# Shaping a nanobody against a Campylobacterota phosphomannomutase

The starting design is a 122-residue nanobody that sits along a helix of its target, a phosphomannomutase from Campylobacterota, and reaches a nearby strand with CDR3. The target sequence may be just one domain of the enzyme. All structures here are predicted, and every verdict on binding is computed from them rather than measured.

Target sequence: MKSFKIKDRIFKLSDIKRFYTAVVIKSGYGDEVTEISFKWFDSEGKGRVEPIGFGIFIITKDEHKYQFLFNTREELDEQMGLIHLEINHP

Starting design: QVQLQESGGGLVQPGGSLTLSCAASGYTEGIYIMGWFRQAPGKENEGVAAITRDTGRQTYADSVKGRFTISRDNAKDTVYLRMNSLKPEDTAIYYCASSDDDAENYLEPKYWGQGTQVTVSS

Predicted complex (target, then binder):
């Protein structure tokens, strides 16, 4: 059974319903934030929106949602690289 | 669909060097991360090195840090693993693997090459 760690949490792949990455920006309504895709951020949002952070989002099969924010894309990509290496199944 | 083809494996003496290549073809625009895994006889697969397509951030297993370098060409379709200071324990089949950004489960490598043998022996 494959698993990986983000910060102080361990996730089993068998428990994950959805895994995705996104850029978090302010929605313009108080403290509300919204998730946008990296494709949209790089094309339509480039220079037009200010990112709050770059996130890994996990929804487990029991419907809990976990969010891990990183200050830079490079930090996010480093975490993604570590996860990629931990999941080693042909 | 993506196809991965490794090359560059062979027999080398301890302390020697090899460079592995992994060429991706097909729908490569969706590739998010590419990496190298290895499987030695009687052992489970282990991750060796990975590189992300957008930022080029490199990640290494502790066992190879300082000896192996992962890199990519400008088109981001070919990834290289330069292996220096090779040891007998580096003997394994090395697999190239990739994850795309559209899969529900892109944590797991979706595409795998057939592998290339690296043997480090006197």

Numbering is sequential along each chain, not by an antibody scheme. The binder's CDR1 and CDR2 meet the target helix around Asp77, Glu78 and Met80, while framework Phe37 lies against target His84, Leu85 and Asn88. Each trial modifies the current lead, the best design so far.

## Trial 1: I33S

What does I33S do in the binder's CDR1?

Result: The mutant is less likely to bind, by the model. Ile33 packs against target His84, whereas the serine version cannot be placed with confidence. Lost hydrophobic bulk may be responsible, but there are no reliable new contacts to inspect.

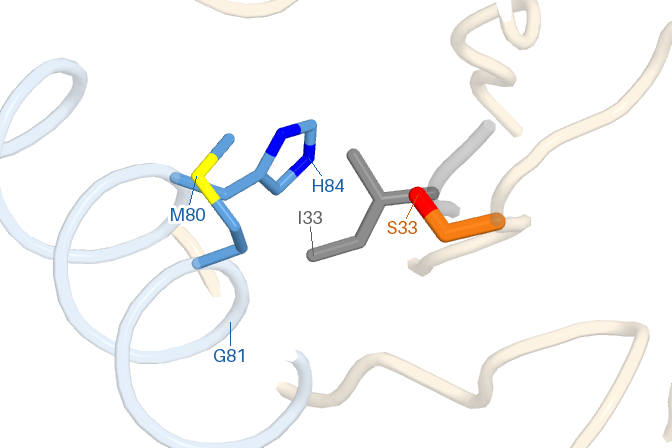
I33S near target Met80, Gly81 and His84, with the old side chain gray, the new one orange and target residues blue. Throughout, dashed lines are the polar contacts of just the one model drawn; only those that persist from model to model count as bonds in the text.

## Trial 2: T52G

How does T52G, which removes a CDR2 side chain, fare?

Result: It is predicted to impair binding. Thr52 both hydrogen-bonds to and rests against target Asp77. Glycine has no hydroxyl to offer and loosens the backbone, which may explain why no dependable pose emerges. The starting design remains the current lead.

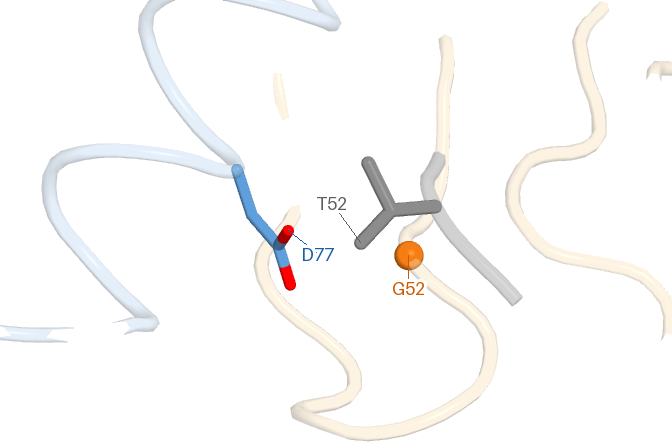
T52G beside target Asp77.

## Trial 3: A97S

What follows from adding a hydroxyl at the base of CDR3 with A97S?

Result: Binding is predicted to improve. Ala97 only grazes target His84, but serine hydrogen-bonds to it, apparently supplying a polar partner with little added bulk. Binder Asn45 and Trp112 gain packing on target Pro90 and Asn88, respectively, although binder Asp101 loses its salt bridge to target Lys39. A97S is kept.

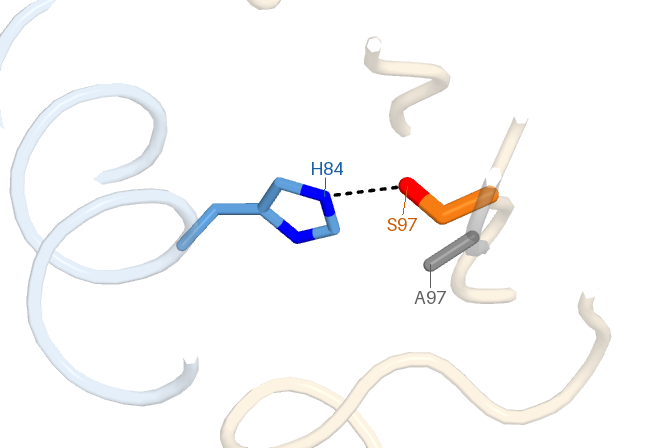
A97S beside target His84.

## Trial 4: Y106R

What happens when Y106R exchanges a CDR3 aromatic ring for a long, charged side chain?

Result: By the model, this design is more likely to bind. Tyr106 lies against target Phe19 and Met80, while arginine packs on and hydrogen-bonds to Thr21 in the target strand. Its reach and hydrogen-bond donors plausibly suit that site, even though binder Leu107 loses contact with target Ile16. Y106R joins the current lead.

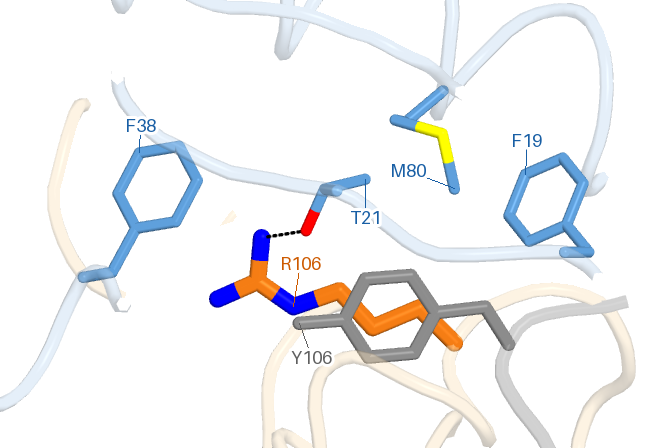
Y106R among target Phe19, Thr21, Phe38 and Met80.

## Trial 5: R57V

How does R57V in CDR2 affect the design?

Result: The mutation is predicted to improve binding. Arg57 packs on target Asp77 and Glu78 and forms a salt bridge with the latter. Valine gives up the bridge but keeps both packing contacts and adds target Glu74. A compact fit seems to be worth more here than charge pairing, so R57V is carried forward.

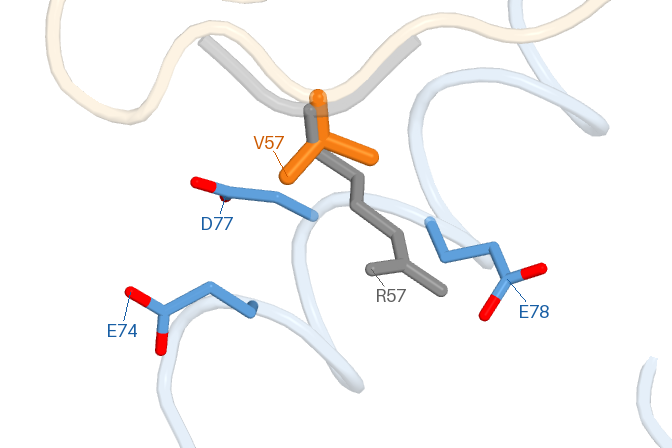
R57V against target Glu74, Asp77 and Glu78.

## Trial 6: A103E

What is the effect of A103E in CDR3?

Result: Predicted binding is about the same. Both residues make a backbone-to-backbone hydrogen bond with target Thr21. Glutamate also packs on target Thr21 and Phe38 and hydrogen-bonds to the backbone of Phe38 and Lys39. The cost of stripping water from a carboxylate may offset these gains. The mutation is set aside.

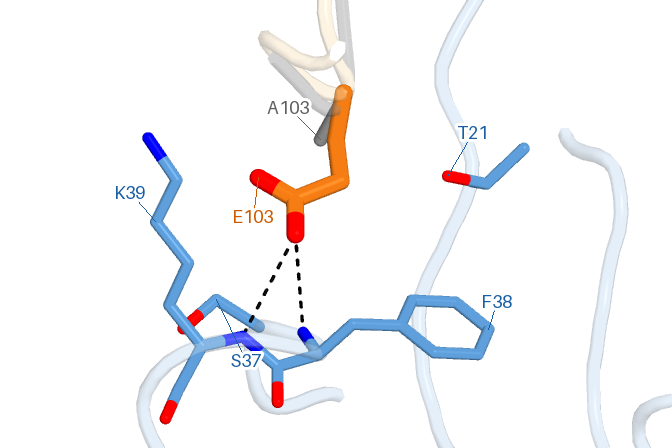
A103E near target Thr21, Ser37, Phe38 and Lys39.

## Trial 7: I33S

How does I33S behave now that the current lead carries R57V/A97S/Y106R?

Result: It is predicted to impair binding. Ile33 here packs on target Met80 and His84, while serine merely brushes His84. Binder Ser97 also loses its hydrogen bond to that histidine, and binder Ala50 comes away from target Leu85. Isoleucine, which stays, seems to support its neighbors in this pose.

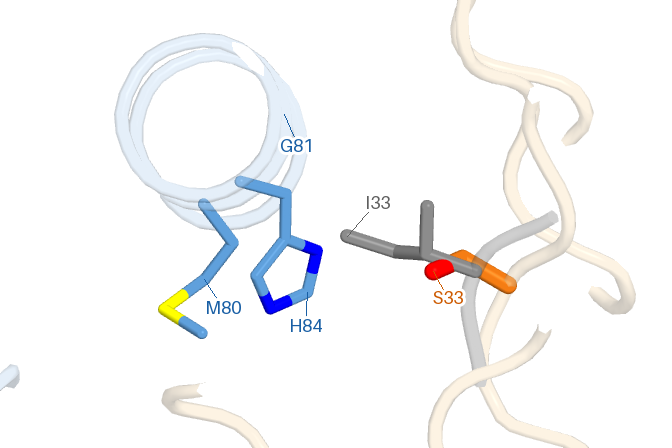
I33S by target Met80, Gly81 and His84.

## Trial 8: T55N/S99L/A103E/E108L

What comes of T55N/S99L/A103E/E108L, one mutation in CDR2 and three in CDR3?

Result: The combination is more likely to bind, by the model. Asn55 preserves threonine's hydrogen bond to target Asp77, and Leu99, like serine, hardly reaches target His84. Glu103 keeps the backbone bond to target Thr21, packs on Ser37 and Phe38, and bonds to the backbone of Phe38 and Lys39. Leu108 makes no stable contact, whereas glutamate touched target Leu13 and Ile87.

Elsewhere, binder Arg106 gains a backbone bond with target Phe19 and no longer sits near the like charge of target Arg73. No single mutation can take the credit, and A103E alone was neutral. All four enter the current lead.

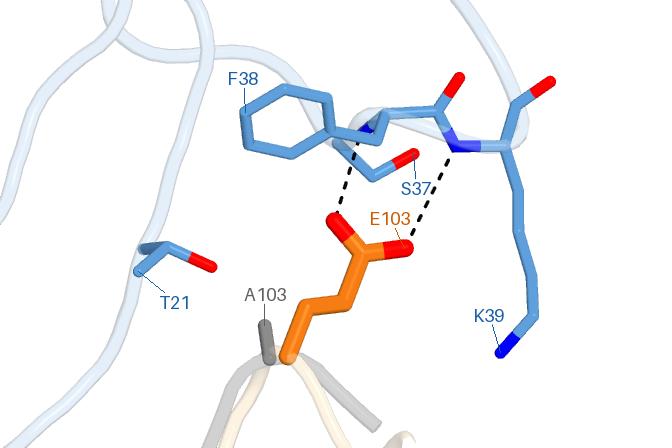
A103E, one of the four mutations, near target Thr21, Ser37, Phe38 and Lys39.

## Trial 9: I33S

What does I33S do in this updated background?

Result: The model finds it about as likely to bind as the current lead. Serine trades packing on target Met80 and His84 for a hydrogen bond to His84, and the pose shifts. Binder Phe37 leaves target His84 and Leu85, while binder Tyr32 reaches target Thr21 and binder Asn45 bonds to target His89. The rearrangement may compensate for the missing bulk, but Ile33 is retained.

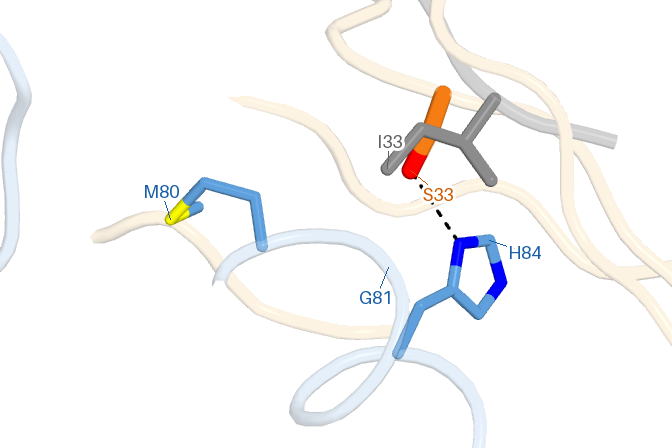
I33S with target Met80, Gly81 and His84.

## Trial 10: S97A

What happens when S97A restores the original CDR3 alanine?

Result: The reversal is predicted to impair binding. The hydrogen bond to target His84 gives way to a faint contact, and new packing of binder Leu107 on target Phe4 and Ile87 does not make up for it. Together with trial 3, this suggests that the hydroxyl matters. Ser97 stays.

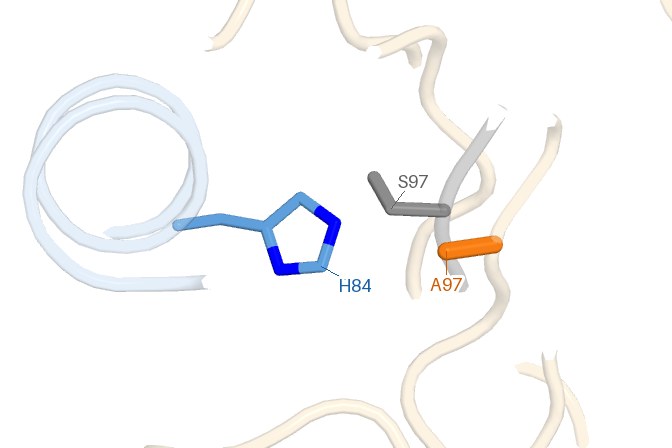
S97A next to target His84.

## Trial 11: L107T

How does the design respond to L107T in CDR3?

Result: It is far less likely to bind, by the model. Leu107 packs on target Leu13 and Phe19, but the shorter, more polar threonine scarcely touches Phe19. Binder Glu103 also loses its hydrogen bonds to target Thr21 and Phe38. Leucine probably anchors the whole loop on this hydrophobic patch, and it is retained.

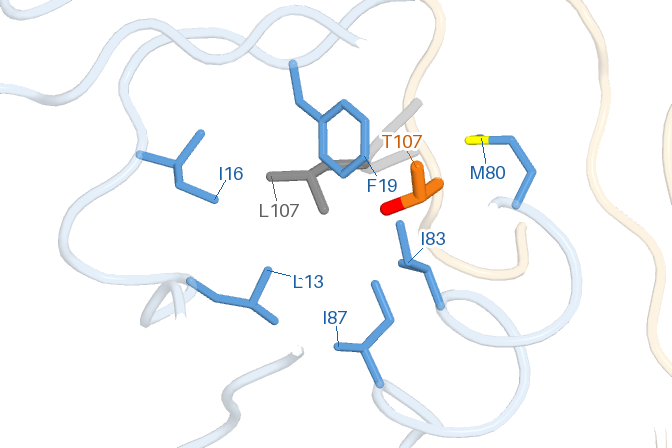
L107T among target Leu13, Ile16, Phe19, Met80, Ile83 and Ile87.

## Trial 12: N105L

What does a hydrophobic side chain bring to CDR3 in N105L?

Result: The model predicts impaired binding. Asn105 has only marginal contact with target Phe19, whereas leucine packs on it and forms a backbone bond. However, binder Glu103 loses its bonds to target Thr21 and Phe38, and binder Asn45 loses one to target Asn88. The local gain seems to disturb more valuable contacts, and Asn105 remains.

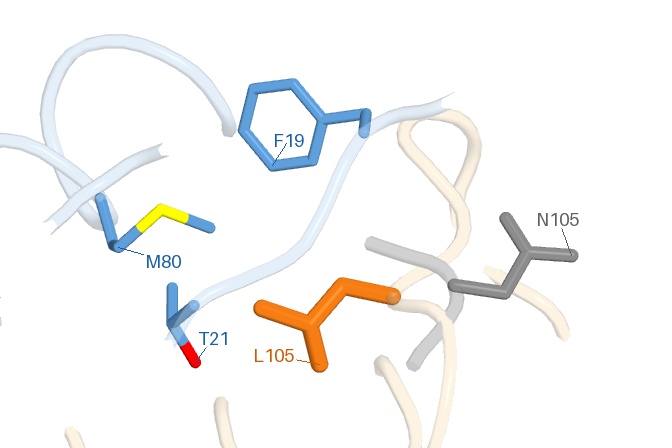
N105L near target Phe19, Thr21 and Met80.

## Trial 13: D54E

What follows when D54E lengthens an acidic side chain in CDR2?

Result: This variant is less likely to bind, by the model. Neither residue contacts the target consistently, so local contacts do not explain the outcome. Farther off, binder Arg106 loses its packing and backbone bond with target Phe19, while other contacts come and go. Asp54 is kept.

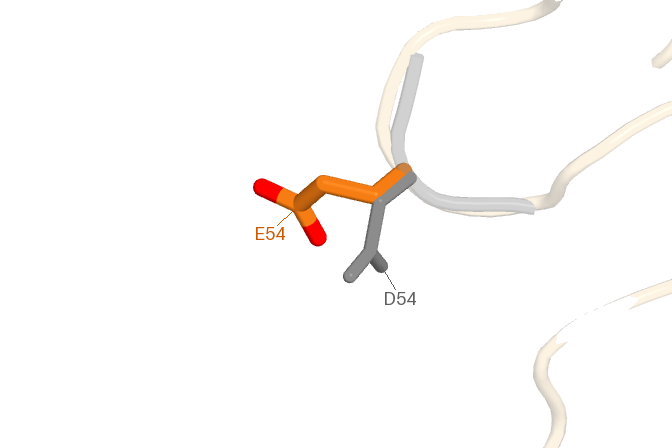
D54E, with no target residue close enough to be drawn.

## Trial 14: D101I

How does D101I, which removes a charge from CDR3, turn out?

Result: Binding is predicted to be impaired. Neither aspartate nor isoleucine has a lasting target contact here. The effect may be indirect, since binder Ser97 loses its bond to target His84 and CDR2 contacts shuffle along the helix. The current lead is unchanged.

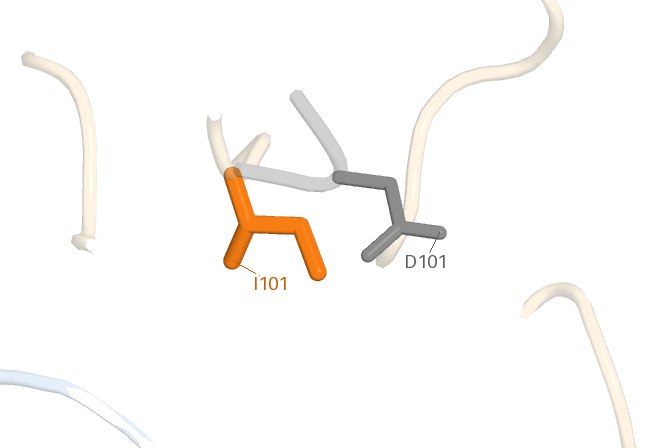
D101I, with no target residue near enough to show.

## Trial 15: G35N/V57L/S98T/L99Y

What is the effect of G35N/V57L/S98T/L99Y, spread across all three CDRs?

Result: The set is predicted to impair binding greatly. Leu57 touches the same target residues as valine. Asn35 adds only a glancing contact with target Asn88, Thr98 loses serine's faint contact with target His84, and Tyr99 now packs on that histidine. Binder Ile33 and Phe37 both lose their packing on it. Crowding around the histidine is plausible, but no one mutation can be blamed. None is kept.

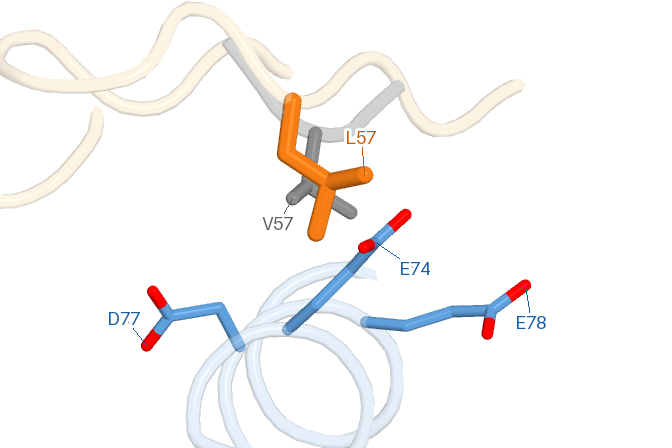
V57L, one of the four mutations, against target Glu74, Asp77 and Glu78.

## Trial 16: I33N

What does an amide side chain do in CDR1 with I33N?

Result: By the model, the mutant is much less likely to bind. Asparagine still packs on target His84 but replaces packing on Met80 with a hydrogen bond to its backbone. Binder Tyr32 loses packing on target Asp77, and binder Arg106 on target Phe19. A polar group appears to be an unreliable substitute for isoleucine, which stays.

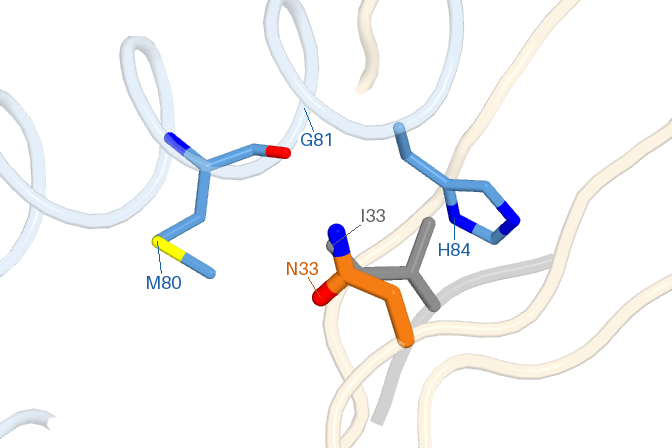
I33N near target Met80, Gly81 and His84.

## The final design and what the target wants

The best design comes from trial 8 and carries T55N/R57V/A97S/S99L/A103E/Y106R/E108L. By the model, it is far more likely to bind than the starting design, and its interface is predicted with confidence.

Final design: QVQLQESGGGLVQPGGSLTLSCAASGYTEGIYIMGWFRQAPGKENEGVAAITRDNGVQTYADSVKGRFTISRDNAKDTVYLRMNSLKPEDTAIYYCSSLDDDEENRLLPKYWGQGTQVTVSS

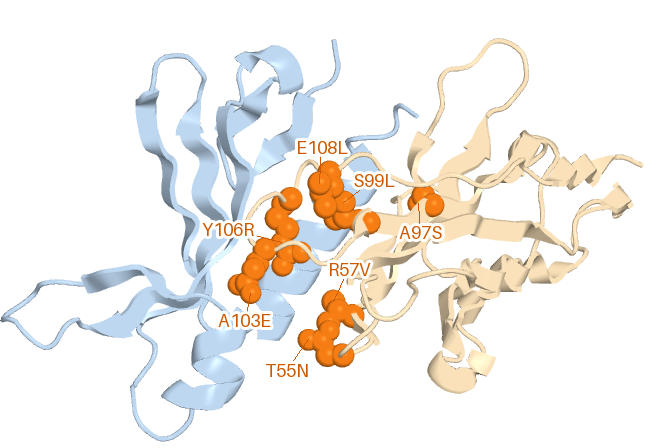
The final complex, with the target pale blue, the binder pale orange and side chains that differ from the start as orange spheres.

Along the target helix, the predictions favor hydrophobic Ile33 against Met80 and His84, small Ser97 hydrogen-bonding to His84, and compact Val57 against Glu74, Asp77 and Glu78. Binder Tyr32, Thr52 and Asn55 surround target Asp77, while framework Phe37, Asn45 and Trp112 cover the helix end and following loop.

At the target strand, they favor hydrophobic Leu107 on Leu13 and Phe19, and a long hydrogen-bond donor, Arg106, at Thr21. Backbone bonds from binder residues 103 and 106 appear to hold CDR3 in place.

The predictions argue against a small polar residue at binder position 107, glycine at 52 and alanine at 97. Polar replacements at 33 at best break even. Extra contacts, as with Leu105, can come with losses elsewhere, and even binder Asp54 and Asp101, which lack stable target contacts, are not free to change.